Client: How does a binder hold on to a surface that mixes a cluster of acidic side chains with basic ones and exposed hydrophobic groups? That is the problem at this site on a heavy-metal-associated domain-containing protein from Flavobacterium.

The target sequence is: MKKVFVFKTSVKTNRQIKFASKILAAIDSVLRVDFDPEDCDRIVRVESNKEIATKVINLFRANGLNCEELV

The starting 74-residue minibinder is: MTEMERLAKAVAESVGNENKNSRAVMELKVLYREAVAAGDIKKVKELLEAVKKYGVEKHPRFKKMVEKARKALQ

Co-folded model of the target and the binder:
Amino acid sequence: MKKVFVFKTSVKTNRQIKFASKILAAIDSVLRVDFDPEDCDRIVRVESNKEIATKVINLFRANGLNCEELV
Amino acid sequence: MTEMERLAKAVAESVGNENKNSRAVMELKVLYREAVAAGDIKKVKELLEAVKKYGVEKHPRFKKMVEKARKALQ
């Protein structure tokens, strides 16, 4: 069953978007990623068939990116 | 009701709940971007009609996309 997870982040630049896309794509359960760096909260939207919110948060923070889930 | 209308209504109804509002805005933005990538002018027009109908044209997280959509249809 597909679920949508939405995060506030610090992903702003094209370089950061490419990097974030790469590390998220390495998570097998990630089906789709969409970025909105122009939003004041620099939203990242992830579709997945697993509960991956904590994994995404930990992965971003380990790579110097802020990440907080919008629930 | 179209999907654009449903999402625009959700944006209007979620004012006052920042997390729900941000989520609703993001879903509408994804749908708009899909329409642009597909060259689906009908859905772009549906976006503009929906945001007008539900009074969210000037939503701060959203208005730049609306301006861009209007220019794309000129």

Consultant: Every structure and binding effect here is a computed estimate that only experiments could confirm. Each mutant is built on and compared with the baseline, meaning the best design so far.

Client: What does Arg23Leu do in the binder's second helix?

Consultant: Arg23 hydrogen-bonds to the backbone of target Val4 and Leu70 and rests against Val6 and Leu70. Computed binding goes down sharply with the swap. The mutant has no reliably modelled placement, so I can only infer that a shorter, branched side chain fits poorly where a long, flexible one lies.

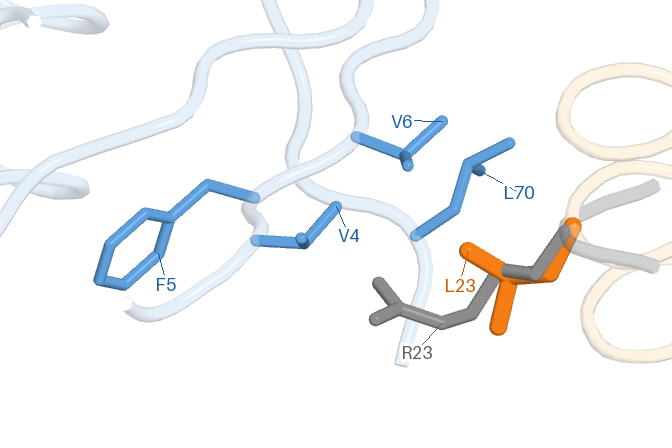
Arg23Leu, with the old side chain gray, the new one orange, and target Val4, Phe5, Val6 and Leu70 blue. In every panel, a dashed line is a polar contact in that particular model; some don't hold up in repeat predictions, and the text doesn't count them.

Client: And Glu18Gln+Arg23Glu?

Consultant: Besides changing that arginine, this replaces binder Glu18, which sits near the like-charged target Asp41. The pair is computed to be strongly unfavorable, and no dependable complex emerges. A carboxylate at 23 probably suits neither backbone carbonyls nor hydrophobic neighbors, though the two swaps cannot be judged separately.

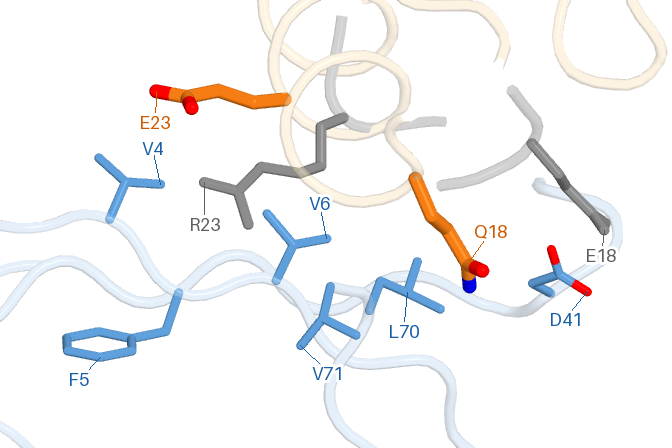
Glu18Gln+Arg23Glu, with target residues including Val4, Val6, Asp41 and Leu70.

Client: What about Lys29Glu, farther along that helix?

Consultant: Binder Lys29 lies against target Asp36 and forms a salt bridge with it. This mutant is a far poorer predicted binder. Its position on the target is uncertain, but reversing the charge likely turns attraction into repulsion beside the target's acidic loop.

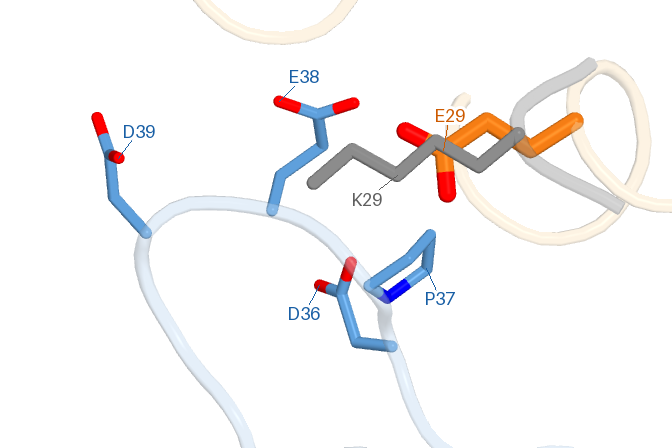
Lys29Glu beside target Asp36, Pro37, Glu38 and Asp39.

Client: How does Arg33His+Glu34Gln fare?

Consultant: In the same helix, Arg33 hydrogen-bonds to the backbone of target Phe35 and pairs with Asp36, while Glu34 lies against target Arg32 in a salt bridge. Together the swaps are predicted to diminish binding. His33 makes no lasting contact, and Gln34 touches Arg32 without the charge pairing. Binder Val30 gains contact with target Arg45, but binder Arg23 and Arg61 stop packing against Leu70 and Asp39, respectively. Either missing salt bridge could contribute.

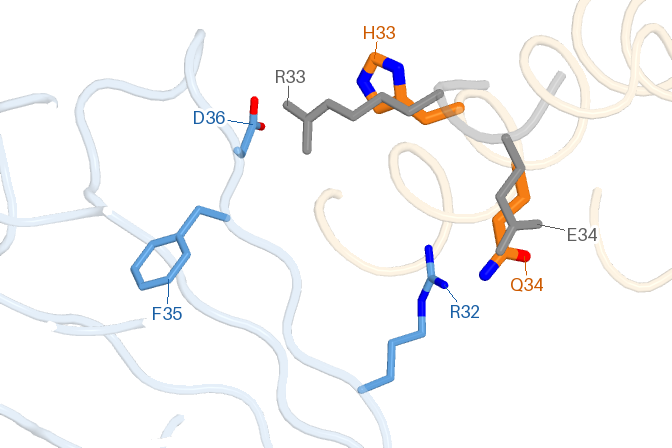
Arg33His+Glu34Gln with target Arg32, Phe35 and Asp36.

Client: What happens with Arg33Leu alone?

Consultant: This replaces the arginine that links to target Phe35 and Asp36, and computed binding falls steeply. No bound arrangement is predicted with confidence. Leucine's side chain offers neither a charge nor a hydrogen-bond donor, which suggests that this position needs arginine's long polar reach.

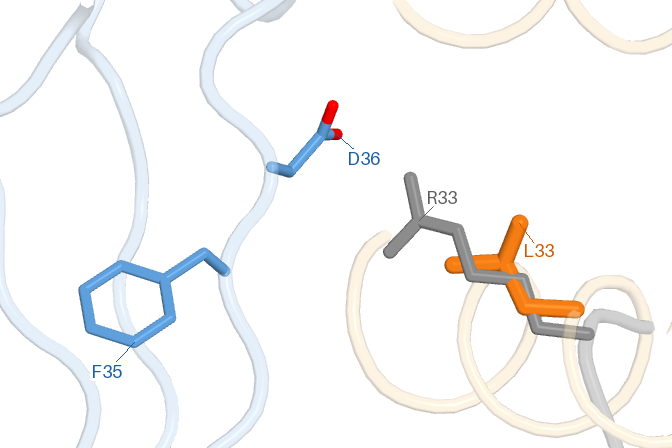
Arg33Leu next to target Phe35 and Asp36.

Client: What is the effect of Met26Phe?

Consultant: Met26 sits in the middle of the second helix, nestled among target Asp34, Asp36, Ile43 and Arg45. The swap is predicted to diminish binding greatly. There is no convincing complex to inspect, but a rigid ring may be unable to follow a surface that flexible methionine can mold itself to.

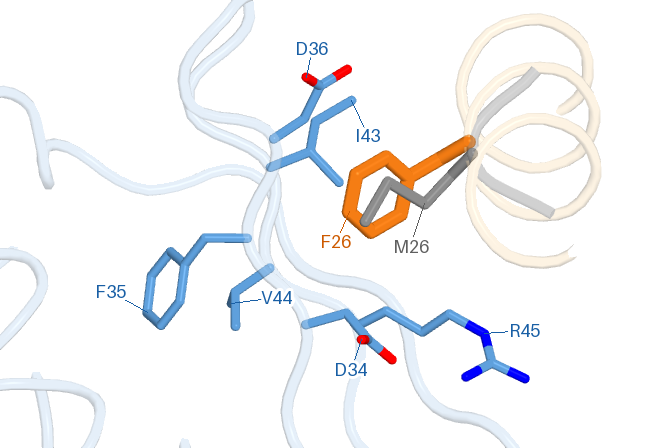
Met26Phe among target residues including Asp34, Asp36, Ile43 and Arg45.

Client: And Glu27Arg+Arg33Gly?

Consultant: Glu27, also in the binder's second helix, lies along target Arg45 in a salt bridge, while Arg33 holds target Phe35 and Asp36. The combination is computed to be highly unfavorable, leaving no trustworthy complex. Arg27 may repel Arg45, and glycine removes the side chain at 33 and may loosen the helix. Their shares of the loss are unknown.

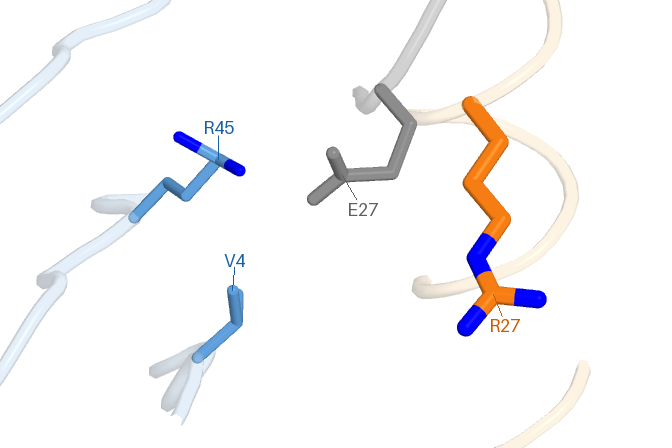
The Glu27Arg swap with target Val4 and Arg45.

Client: What comes of Asn19Glu+Arg61Val?

Consultant: Asn19, early in the second helix, touches target Leu70. Arg61 reaches from a binder loop to lie against target Asp39 and form salt bridges with Asp39 and Asp41. The mutant is a much poorer predicted binder, with no clear placement. Adding an acid and removing a base could each hurt near such a negative surface.

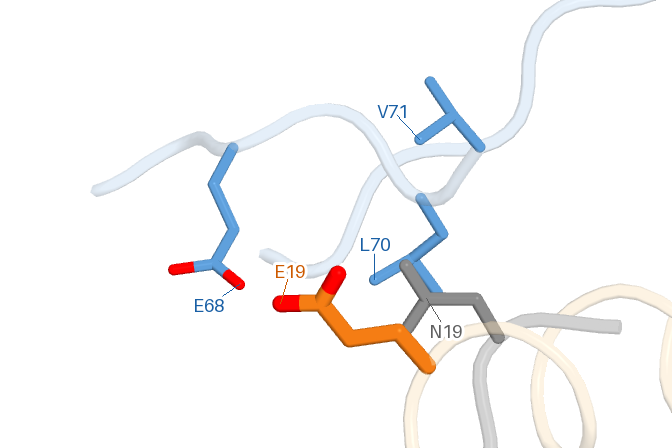
The Asn19Glu swap with target Glu68, Leu70 and Val71.

Client: How about Lys29His?

Consultant: This replaces the lysine paired with target Asp36, and computed binding goes down. His29 still touches Asp36 and hydrogen-bonds to it, but a mostly neutral ring is probably a weak substitute for a full charge. The salt bridges from binder Arg33 to Asp36 and from binder Arg61 to Asp39 also disappear, although binder Glu18 trades its closeness to Asp41 for a pairing with target Lys8.

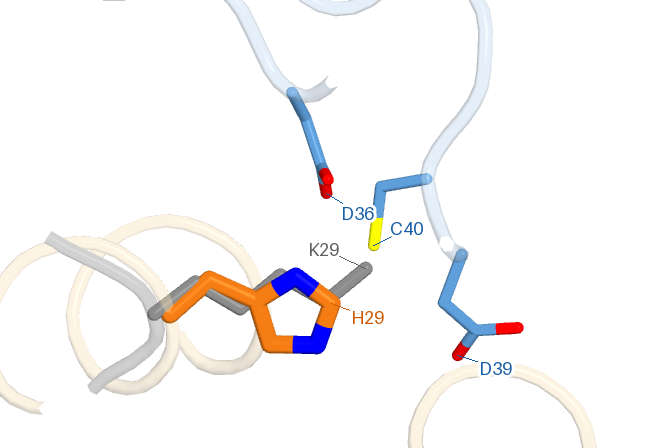
Lys29His with target Asp36, Asp39 and Cys40.

Client: What does Glu34Asp+Val44Gln do?

Consultant: Binder Glu34 leans on target Arg32 and pairs with its charge, while Val44, in the binder's third helix, has no lasting target contact. The pair is computed to be favorable, and both swaps enter the baseline. Asp34 keeps the salt bridge without the packing, Gln44 stays off the target, and binder Arg61 no longer packs against Asp39. These contacts do not explain the gain, and neither swap can take the credit alone.

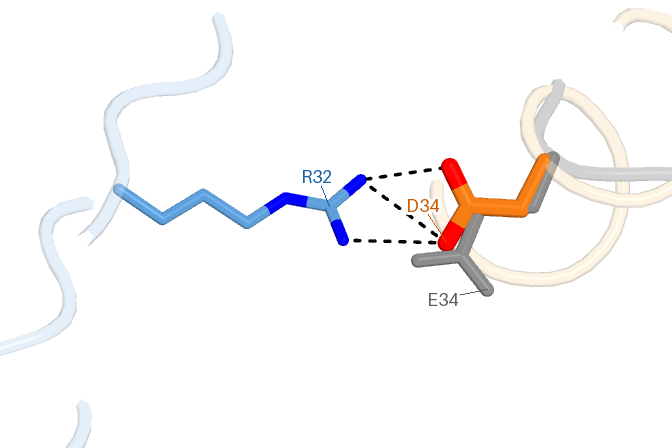
The Glu34Asp swap with target Arg32.

Client: And Ser22Ile?

Consultant: Ser22, in the second helix, only grazes target Asp41 and Leu70. Computed binding goes up markedly, so this mutant becomes the baseline. Ile22 rests against target Ile43 and Leu70, probably covering hydrophobic surface that the small, polar serine leaves open. Binder Glu18 also gains a salt bridge with target Lys8, while binder Arg23 gives up its packing against Leu70.

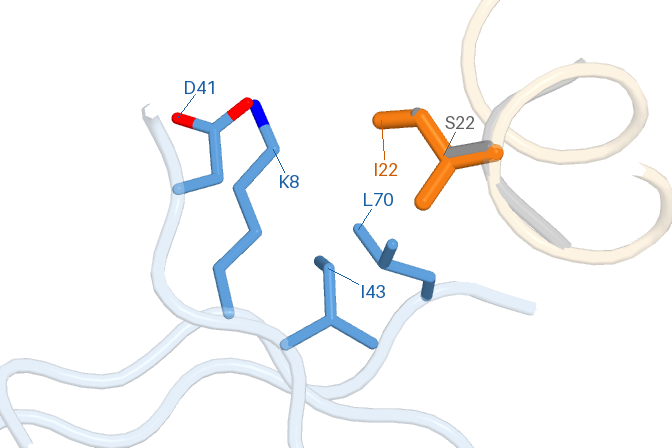
Ser22Ile with target Lys8, Asp41, Ile43 and Leu70.

Client: How does His59Met fare?

Consultant: His59 lies in a binder loop and has no persistent contact with the target. Computed binding is essentially unchanged, and the baseline keeps histidine. Methionine does not engage the target either. A hydrogen bond from binder Asn19 to the backbone of target Val71 is lost, apparently at little cost.

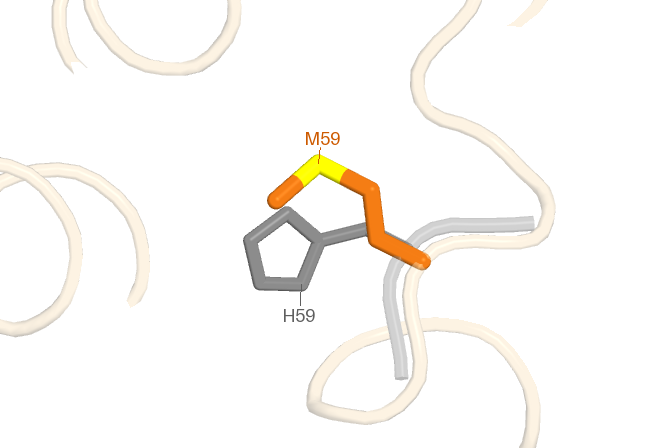
His59Met, with no target residue near enough to be drawn.

Client: What about Arg23Met?

Consultant: In this baseline, Arg23 hydrogen-bonds to the backbone of target Val4 and Leu70 and touches Val6. The mutant is about as good a predicted binder, and arginine stays. Met23 loses the hydrogen bonds but lies against both Val6 and Leu70, so packing by a long, unbranched chain may compensate. The comparison with leucine is imperfect, because the baseline has since changed, including at neighboring position 22.

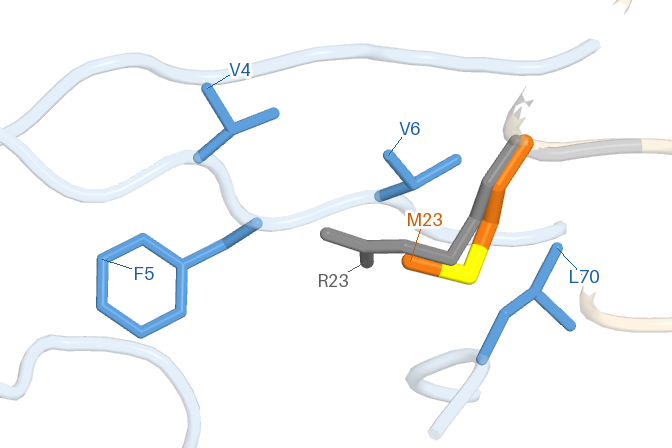
Arg23Met with target Val4, Phe5, Val6 and Leu70.

Client: What happens with Phe62Leu?

Consultant: Phe62 follows Arg61 in the binder loop and makes no sustained target contact. The swap is predicted to boost binding and joins the baseline. Leu62 also stays off the target, so the contacts offer no explanation. An effect on the binder's own packing or loop shape is possible, but that is a guess.

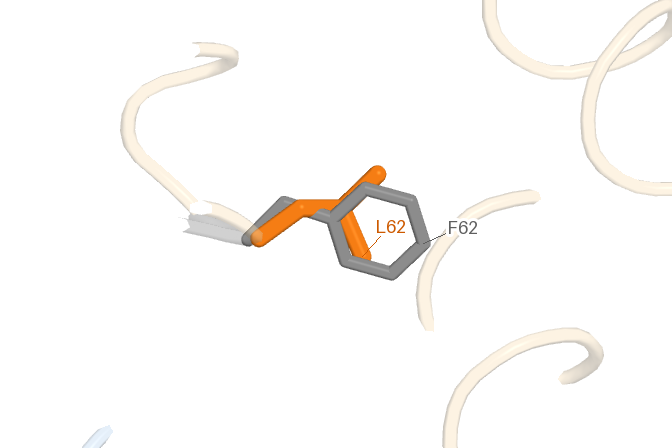
Phe62Leu, with no target residue near enough to be drawn.

Client: And Glu27Tyr?

Consultant: Binder Glu27 runs alongside target Arg45 and pairs with its charge. This swap is computed to be unfavorable. Tyr27 touches target Val4 and Arg45, and binder Arg23 regains its packing against Leu70, but the salt bridge is gone. The added surface contact seems to be worth less than the charge.

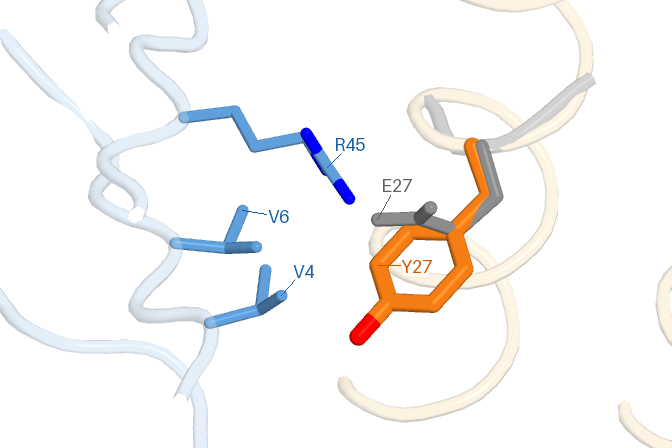
Glu27Tyr with target Val4, Val6 and Arg45.

Client: What comes of Arg61Pro+Lys64Ile?

Consultant: Binder Arg61 bridges target Asp39 and Asp41, while Lys64, in the fourth helix, just brushes target Glu38. Computed binding goes down a long way. Ile64 rests against Glu38, but Pro61 only skims that residue and replaces neither salt bridge. Binder Glu18 and Arg33 lose their pairings with Lys8 and Asp36, although binder Met26 gains contact with Phe35 and Lys29 pairs with Glu38. Losing the arginine is a likely cause, and proline may also reshape the loop.

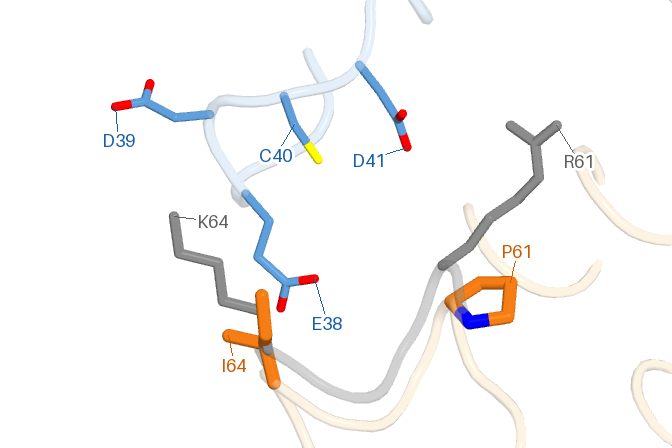
Arg61Pro+Lys64Ile with target Glu38, Asp39, Cys40 and Asp41.

Client: How about Lys20Ala?

Consultant: Lys20 belongs to the second helix but has no regular contact with the target. The swap is computed to be roughly neutral and is not carried forward. Ala20 finds no target partner either, which suggests that this side chain matters little to the interface.

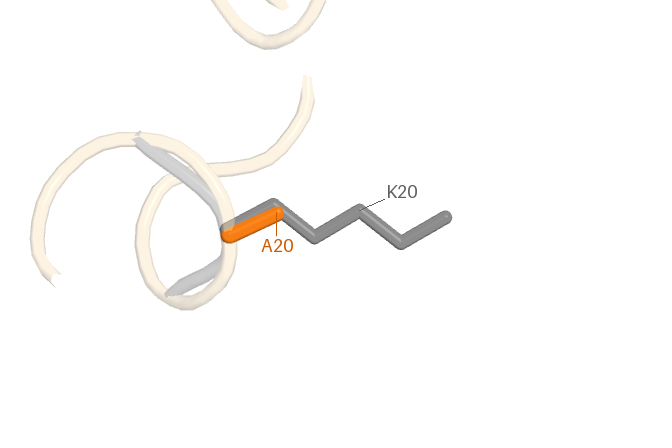
Lys20Ala, with no target residue near enough to be drawn.

Client: What does Arg61Val+Lys64Tyr do?

Consultant: It replaces the arginine paired with target Asp39 and Asp41 and the lysine at the edge of Glu38. The mutant is a far poorer predicted binder. Val61 hardly reaches Asp39, and Tyr64 lies against Glu38. Binder Arg23 picks up packing against Leu70, while binder Arg33 loses its salt bridge to Asp36. Every mutant lacking Arg61 fares badly, which points to its charge, though each carries another swap too.

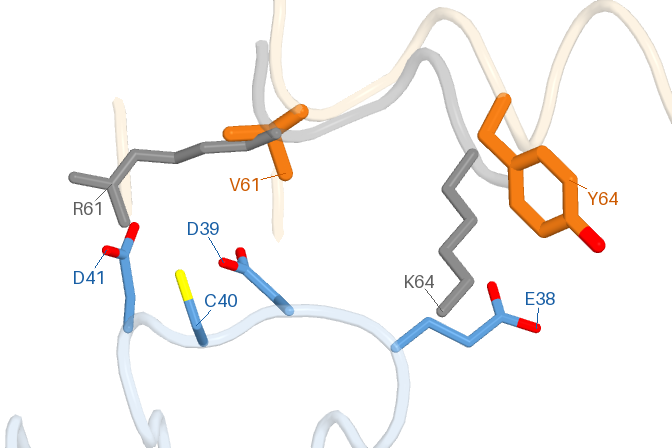
Arg61Val+Lys64Tyr with target Glu38, Asp39, Cys40 and Asp41.

Client: Which design comes out best overall?

Consultant: It is the starting design with Ser22Ile+Glu34Asp+Val44Gln+Phe62Leu. It is a far better predicted binder than the start, and its interface is modelled with confidence.

Its sequence is: MTEMERLAKAVAESVGNENKNIRAVMELKVLYRDAVAAGDIKKQKELLEAVKKYGVEKHPRLKKMVEKARKALQ

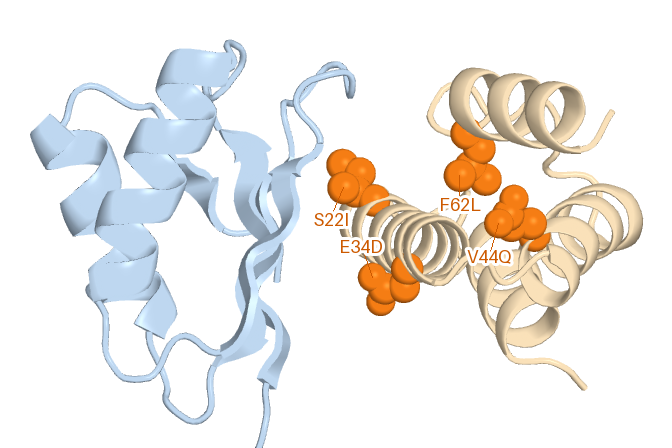
The whole final complex, with the target pale blue, the binder pale orange, and side chains that differ from the start as orange spheres.

Client: So what does this target want from a binder?

Consultant: The predictions favor a helix with hydrophobic contacts flanked by matched charges. Binder Ile22 covers target Ile43 and Leu70, and flexible Met26 fits among Asp34, Asp36, Ile43 and Arg45, with binder Asn19 and Val30 adding contact on either side. Position 23 suits a long side chain over target Val6, either arginine or, in the improved background, methionine.

The target's acids call for positive partners, with binder Lys29 and Arg33 facing Asp36 and binder Arg61 facing Asp39 and Asp41. Its basic residues pair with binder acids: Glu27 with Arg45, Asp34 with Arg32, and Glu18 with Lys8. Leucine at binder position 62 is also favored, for reasons the contacts leave open.

The predictions argue against acids at 23 or 29, leucine at 23, phenylalanine at 26, and giving up the salt bridges at 27, 29, 33 or 61, even in exchange for extra packing.